Substitutions in an antibody Fv against a Rhodobacterales ABM domain-containing protein

The target was an ABM domain-containing protein from Rhodobacterales: MTQQVAETVTFTLNAGVTPEQFITLSQASEGFVRSNPGFVFRRLSCGSDGSWTDTVIWKDMQTALEVADSFGKQDFAPALMAAIAPDSVSIRHETILWTLAPN

The starting Fv, numbered sequentially along each chain, was: VH: QVQLVQSGAEVKKPGASVKVSCKASGYEFTDYNMNWVRQAPRQGLEWMGMILPNNGKTRYAQKFKDRVTMTRDTSTSTVYMELSSLRSEDTAVYYCARSSPGKFFGNMLDYWGQGTLVTVSS VL: DIVMTQTPLSLSVTPGQPASISCRSSESLDISDGYAQLYWYLHKPGQPPQLLIYLVSYRYSGVPDRFSGSGSGTDFTLKISRVEAEDVGVYYCMQSHDYPYTFGGGTKVEIK

In silico complex, binder last:
Amino acid sequence: MTQQVAETVTFTLNAGVTPEQFITLSQASEGFVRSNPGFVFRRLSCGSDGSWTDTVIWKDMQTALEVADSFGKQDFAPALMAAIAPDSVSIRHETILWTLAPN
Amino acid sequence: QVQLVQSGAEVKKPGASVKVSCKASGYEFTDYNMNWVRQAPRQGLEWMGMILPNNGKTRYAQKFKDRVTMTRDTSTSTVYMELSSLRSEDTAVYYCARSSPGKFFGNMLDYWGQGTLVTVSS
Amino acid sequence: DIVMTQTPLSLSVTPGQPASISCRSSESLDISDGYAQLYWYLHKPGQPPQLLIYLVSYRYSGVPDRFSGSGSGTDFTLKISRVEAEDVGVYYCMQSHDYPYTFGGGTKVEIK
Repeated sequence: MTQQVAETVTFTLNAGVTPEQFITLSQASEGFVRSNPGFVFRRLSCGSDGSWTDTVIWKDMQTALEVADSFGKQDFAPALMAAIAPDSVSIRHETILWTLAPN
Repeated sequence: QVQLVQSGAEVKKPGASVKVSCKASGYEFTDYNMNWVRQAPRQGLEWMGMILPNNGKTRYAQKFKDRVTMTRDTSTSTVYMELSSLRSEDTAVYYCARSSPGKFFGNMLDYWGQGTLVTVSS
Repeated sequence: DIVMTQTPLSLSVTPGQPASISCRSSESLDISDGYAQLYWYLHKPGQPPQLLIYLVSYRYSGVPDRFSGSGSGTDFTLKISRVEAEDVGVYYCMQSHDYPYTFGGGTKVEIK
């Protein structure tokens, strides 16, 4: 029995990067993420303090780690990573123990 | 904050092995790669390989593949690099250095240990 | 393996004068224009290497603005607009475009 994993990344943007620019950069990754059969869910959010959170739910830890290993080598990744302040990044992988959704 | 603390200097004879430790603190140990880079006297920096502590998966430079083993102990947040069949040209300072998984910033080596001198002499 | 070639091998610079270091890769590092997994490190005597520039042109936190990086394809440059005594050491470019990750041979910067 595999448990789903939440990959949670928090960060801030480099100076001069607008929220609209960053959303466009993030959306360039959609095809890569969506096409993985272990993909479950993703959301990107930003607090009023300028802190961003990107959450991806994967079917298991192995999938999360395999995707992370290959993500940075994709054509969209350098521009996306250049928008993020690298010393602001925090990465967590957490086993999902319980969920609640409508219906 | 992030700290990488390595074991002390070692003197070895040719043909022996050395095992260097790197203890990490100040971050989530299992979610970041640990790299090993060495520098022989009067020479440049040389990447040896890396390990992801979460699953113990390693990637080694082909030059070292048959002689290097990288392992970790998640209970002590410590990575080990063992180099066997030592030769005089393995005399070098060995560094551990952290990078995020390939998802972020490629292999950006943002925090480095203090270095461990390994001397191989007969 | 991607070979990284740095020139010059050494520089002797009068304090306050500019310095420029070139790094050439044996194959293109481009992912997109101006973006590559190309980094610059400074290795001062008695210290571990320190990161200066990531992704070709971005200064790491705490790095003075007199350091700048540029380039694309196979040709990359680190510039120091005004060399100071604390800038002495060996500068290395590094690529993480493909395994194994490789460093340039280094450029030693000295104060004249």

All structures and effects on binding were computational predictions, and none was measured.

In the first round, the light-chain Y58F variant, altered in CDR-L2, was predicted to bind far more weakly than the starting design. Y58 had rested against target A82, whereas F58 could not be placed reliably. The hydroxyl may therefore have mattered, although no hydrogen bond was seen that would explain the loss.

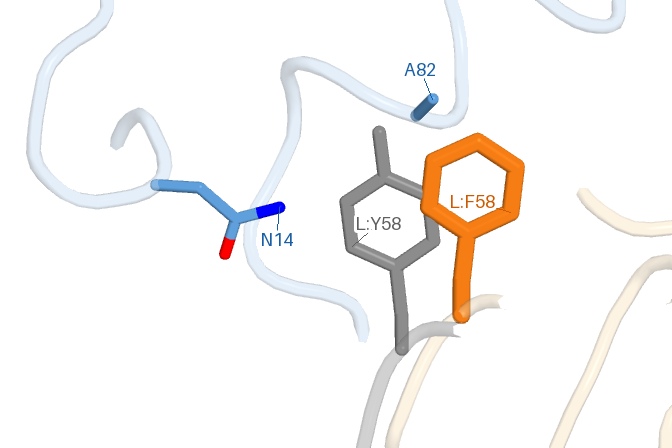
Light-chain Y58F near target N14 and A82, with the old side chain in gray, the new one in orange and target residues in blue. Only one of the repeated predictions is pictured each time, with dashes for its possible hydrogen bonds; the text follows the consensus of the predictions, so the two can differ.

With light-chain Y35K in CDR-L1, computed binding came out weaker than for the starting design, still the current lead. The tyrosine had lain against target P78 and A79, but lysine only grazed P78. A flexible, charged side chain probably covered this nonpolar patch less well than a ring.

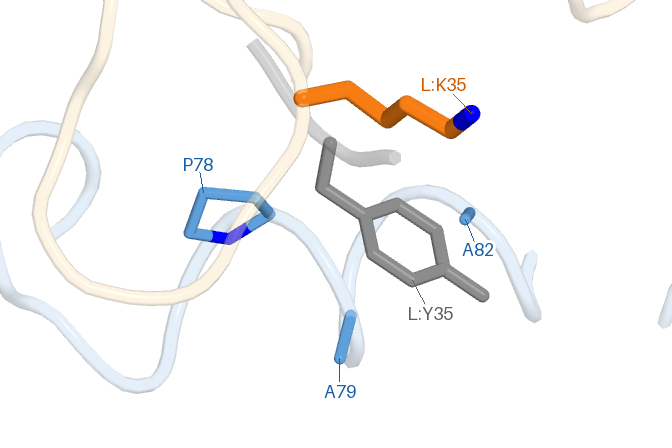
Light-chain Y35K beside target P78, A79 and A82.

Light-chain S61T, in CDR-L2, brought no appreciable change in predicted affinity and was not kept. Both serine and threonine touched target D87 and hydrogen-bonded to it, so the added methyl group appeared to be tolerated without contributing.

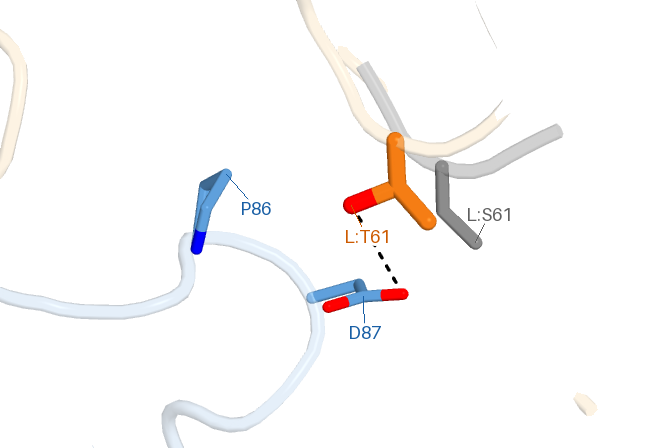
Light-chain S61T beside target P86 and D87.

Modelled binding strength for heavy-chain L52T, in CDR-H2, seemed level with the current lead, which stayed in place. Leucine had met target L65, while the shorter threonine made no lasting contact, suggesting that this hydrophobic pairing contributed little.

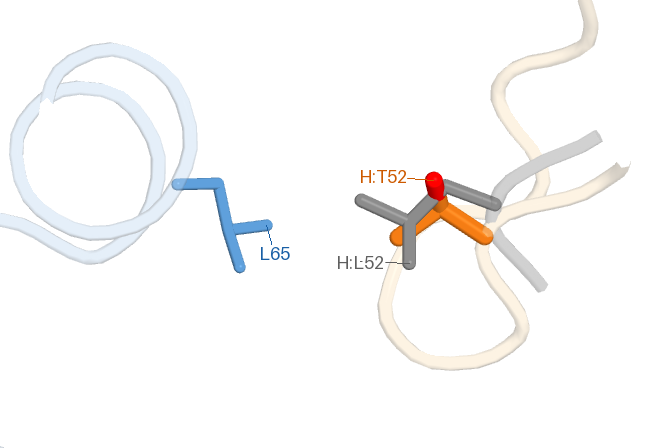
Heavy-chain L52T near target L65.

With heavy-chain D110M in CDR-H3, predicted binding came out stronger, and the variant became the current lead. Aspartate had lacked a stable partner on the target, whereas methionine settled against P86 and D87. The substitution plausibly added nonpolar packing while removing a negative charge near an acidic residue. Elsewhere, heavy-chain P101 reached target V89 and light-chain Y60 reached target D87, although the backbone hydrogen bond between heavy-chain G102 and target G72 was lost.

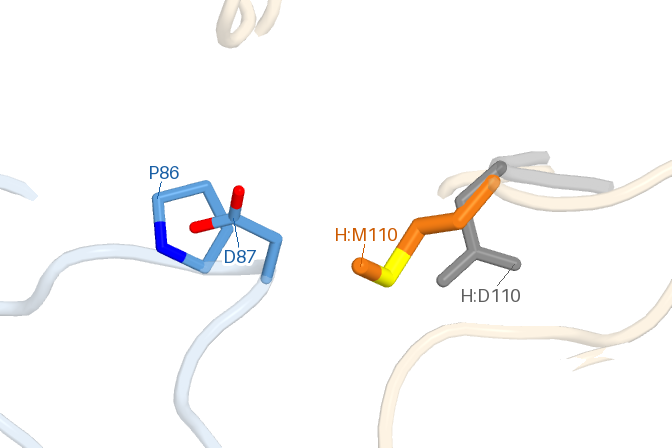
Heavy-chain D110M beside target P86 and D87.

Light-chain Q37Y, in CDR-L1, gave a gain in predicted affinity and was carried forward with D110M. Both side chains hydrogen-bonded to the backbone of target G72, and heavy-chain Y32 lost a hydrogen bond to the backbone of target V89, so the contacts did not explain the gain. The more rigid tyrosine may have offered its donor group at a lower cost in flexibility.

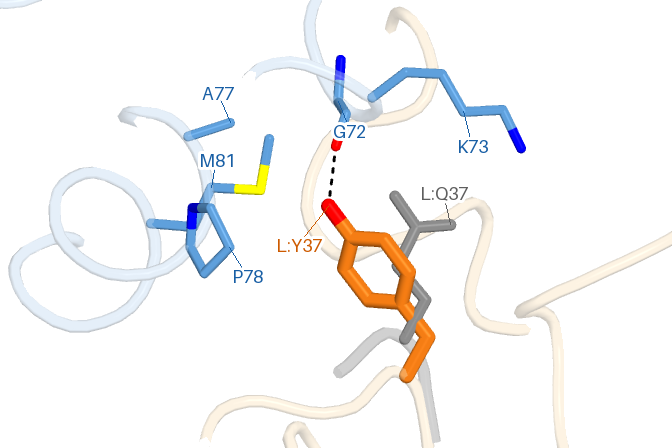
Light-chain Q37Y among target G72, K73, A77, P78 and M81.

In the next round, computed binding for heavy-chain Y32M, in CDR-H1, seemed level with the current lead, and tyrosine was retained. Methionine preserved the packing against target I91 but not the hydrogen bond to its backbone, and heavy-chain P101 also lost touch with that residue. Neither lost interaction appeared essential.

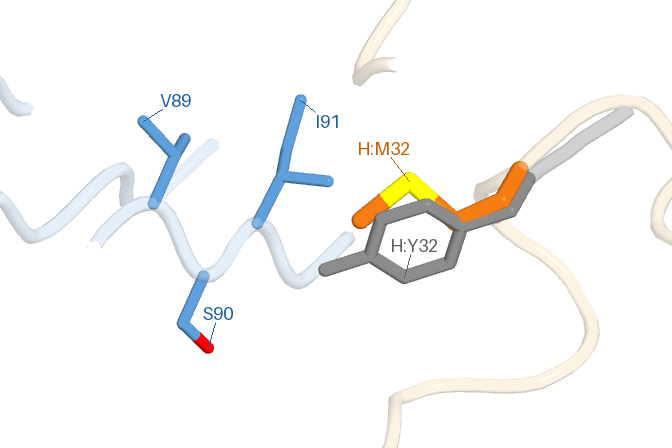
Heavy-chain Y32M beside target V89, S90 and I91.

With heavy-chain M108H in CDR-H3, modelled binding came out far weaker than for the current lead. Methionine had pressed against target P86, which histidine scarcely reached. Other heavy-chain contacts shifted too: F104 gained target A77, F105 exchanged target M81 for V9 and I91, and N54 and P101 lost target L65 and V89, respectively. The stiffer, more polar imidazole may have unsettled the seating of the loop.

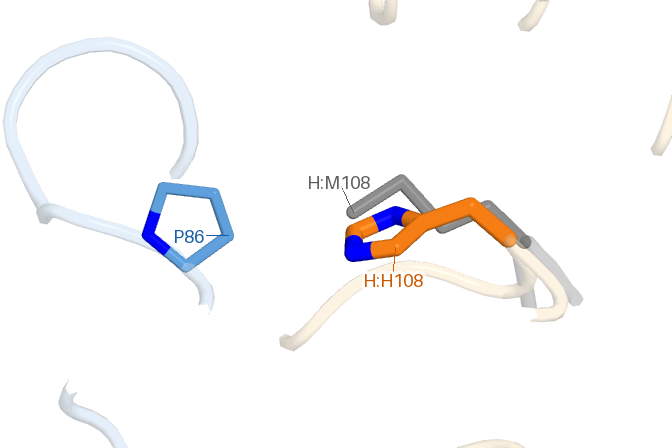
Heavy-chain M108H near target P86.

Light-chain I31E, in CDR-L1, caused a large loss in predicted affinity and was discarded. Isoleucine had leaned on target P78, while the position of the glutamate was uncertain. A carboxylate would be a poor partner for the nonpolar proline ring, though this reading remained tentative.

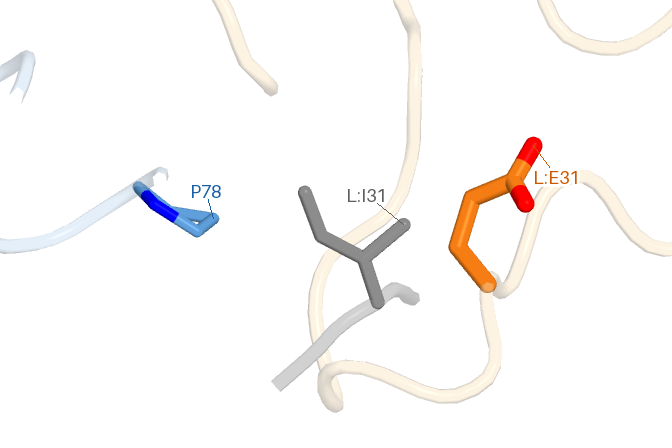
Light-chain I31E near target P78.

Predicted binding strength for heavy-chain N54H, in CDR-H2, seemed to match the current lead, and the substitution was not adopted. Histidine kept the contact with target L65 and added M61, while light-chain S32 came against target D75. These extra contacts apparently offered no net benefit.

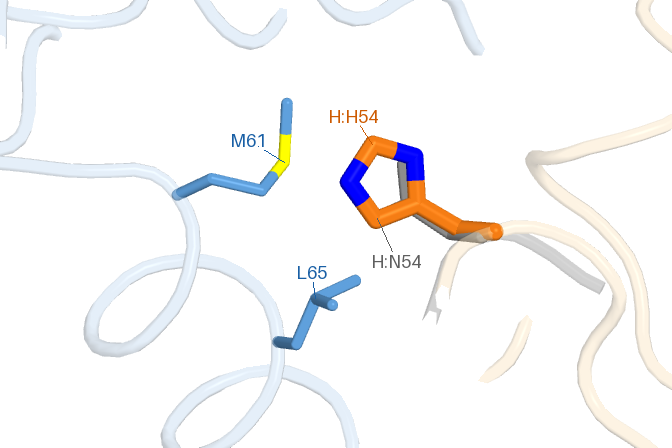
Heavy-chain N54H beside target M61 and L65.

With heavy-chain N33Y in CDR-H1, computed binding came out stronger, and the substitution joined heavy-chain D110M and light-chain Q37Y in the current lead. Asparagine had made no persistent contact, but tyrosine both lay against target D69 and hydrogen-bonded to it. Its greater length probably let it bridge the gap to this acidic helix residue.

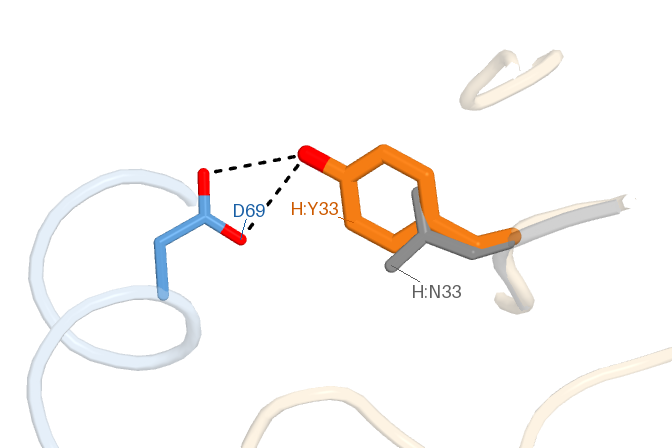
Heavy-chain N33Y near target D69.

Heavy-chain E28T, also in CDR-H1, left predicted affinity about the same and was not kept. Glutamate had packed against target R92 and formed a salt bridge with it, whereas threonine only brushed I91 and R92. The attraction may have done little more than repay the cost of desolvating the two charges.

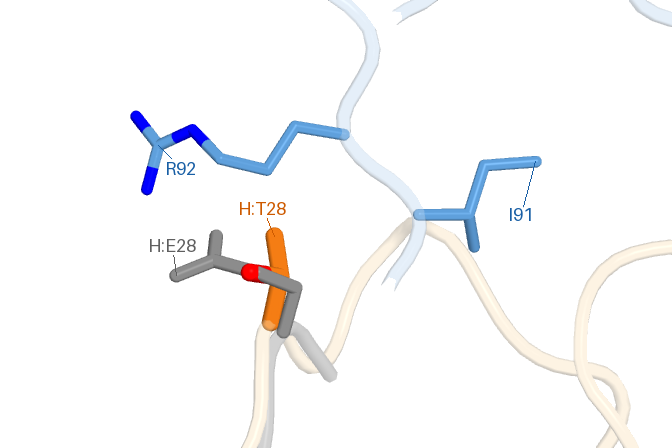
Heavy-chain E28T beside target I91 and R92.

Modelled binding strength for heavy-chain K57Y, in CDR-H2, seemed far lower than for the current lead. Lysine had formed a salt bridge with target D69, and tyrosine found no stable contact in its place. Unlike the charge pair of the previous round, this one appeared important.

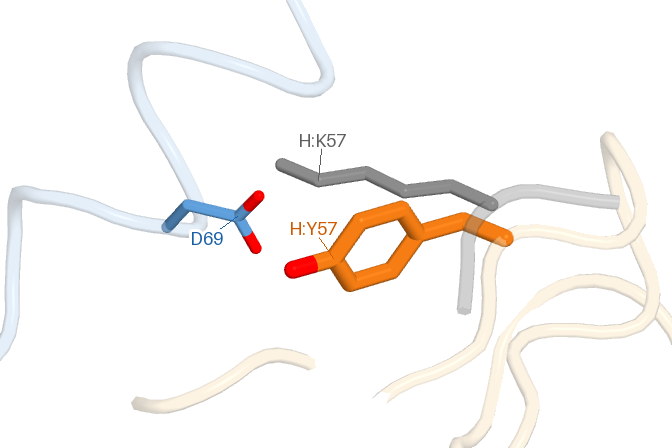
Heavy-chain K57Y near target D69.

With heavy-chain F104L in CDR-H3, predicted binding came out about equal to that of the current lead, which was retained. Phenylalanine had sat among target V9, M81 and I84, while leucine touched F71 and M81. This hydrophobic region seemed to accept either an aromatic or an aliphatic side chain.

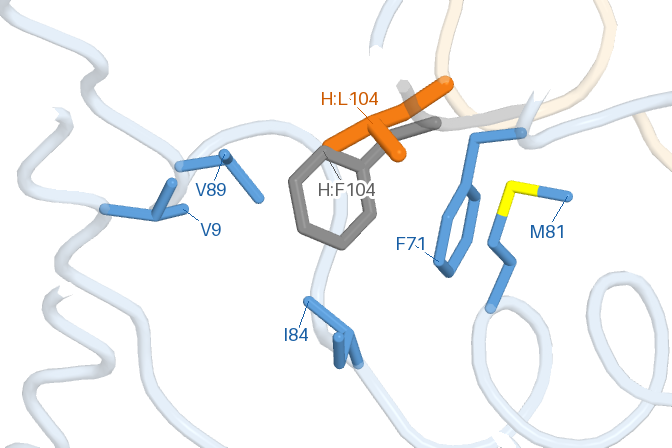
Heavy-chain F104L among target V9, F71, M81, I84 and V89.

Light-chain D98K, in CDR-L3, produced essentially no change in computed affinity and was set aside. Neither residue engaged the target consistently, which was probably why reversing the charge mattered so little.

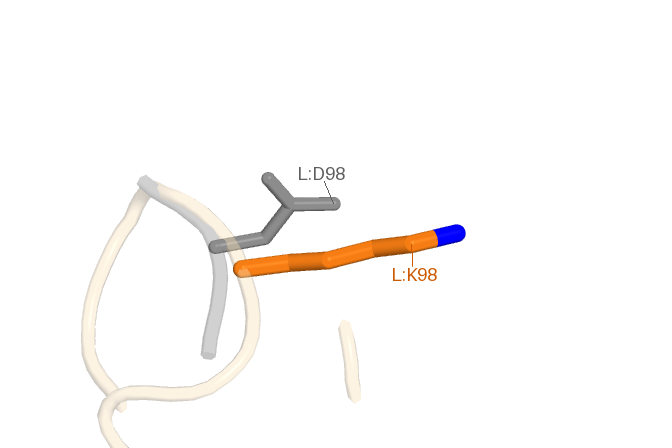
Light-chain D98K, with no target residue close enough to be drawn.

Predicted binding for heavy-chain F105Y, in CDR-H3, seemed level with the current lead, so phenylalanine stayed. It had nestled against target M81, I84, P86 and V89. Tyrosine hydrogen-bonded to the backbones of M81 and I84 but packed only against M81 and P86, so the polar gains may have balanced the nonpolar losses.

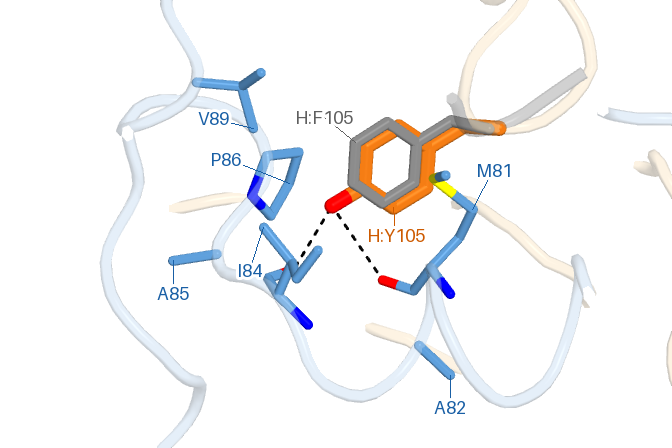
Heavy-chain F105Y among target M81, I84, P86 and V89.

With light-chain L55D in CDR-L2, modelled binding came out far weaker than for the current lead. Leucine had covered target M81 and A82, while aspartate held no lasting contact. The likely cause was lost hydrophobic packing, compounded by a charge facing a nonpolar part of the helix.

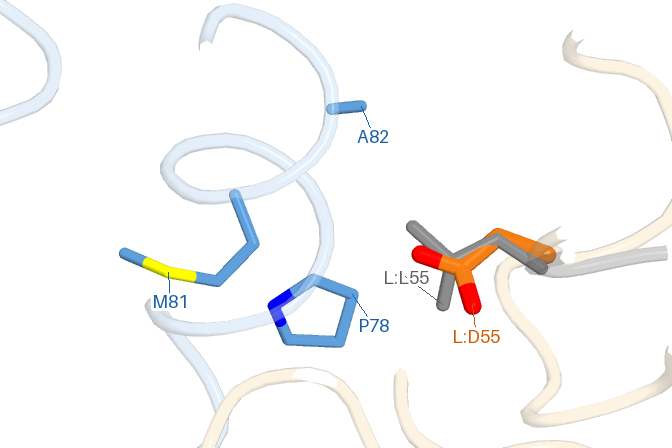
Light-chain L55D beside target P78, M81 and A82.

The highest-ranked design carried heavy-chain N33Y/D110M and light-chain Q37Y. Its interface was modelled with confidence, and it was predicted to bind far more strongly than the starting Fv. Its sequence was: VH: QVQLVQSGAEVKKPGASVKVSCKASGYEFTDYYMNWVRQAPRQGLEWMGMILPNNGKTRYAQKFKDRVTMTRDTSTSTVYMELSSLRSEDTAVYYCARSSPGKFFGNMLMYWGQGTLVTVSS VL: DIVMTQTPLSLSVTPGQPASISCRSSESLDISDGYAYLYWYLHKPGQPPQLLIYLVSYRYSGVPDRFSGSGSGTDFTLKISRVEAEDVGVYYCMQSHDYPYTFGGGTKVEIK

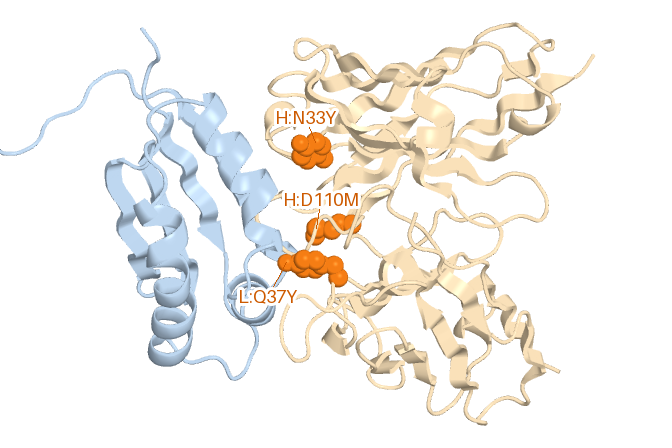
The final complex, with the target in pale blue, the Fv in pale orange and the side chains that differ from the start as orange spheres.

Overall, the predictions favored hydrophobic or aromatic cover for the target stretch from P78 to V89. On the light chain, I31 and Y35 supplied it at target P78, and L55 and Y58 around target M81 and A82, with tyrosine strongly preferred to phenylalanine at position 58. On the heavy chain, M108 and M110 met target P86, while positions 104 and 105 held large, mostly nonpolar side chains and tolerated the conservative substitutions tried. The favored polar partners were heavy-chain K57 and Y33 for target D69, and light-chain Y37 for the backbone of target G72.

Predicted binding was insensitive to the substitutions tried at heavy-chain positions 28, 32, 52 and 54 and light-chain positions 61 and 98. The predictions argued against charged residues at light-chain positions 31, 35 and 55, histidine at heavy-chain position 108, an acid at heavy-chain position 110, and giving up the salt bridge to target D69.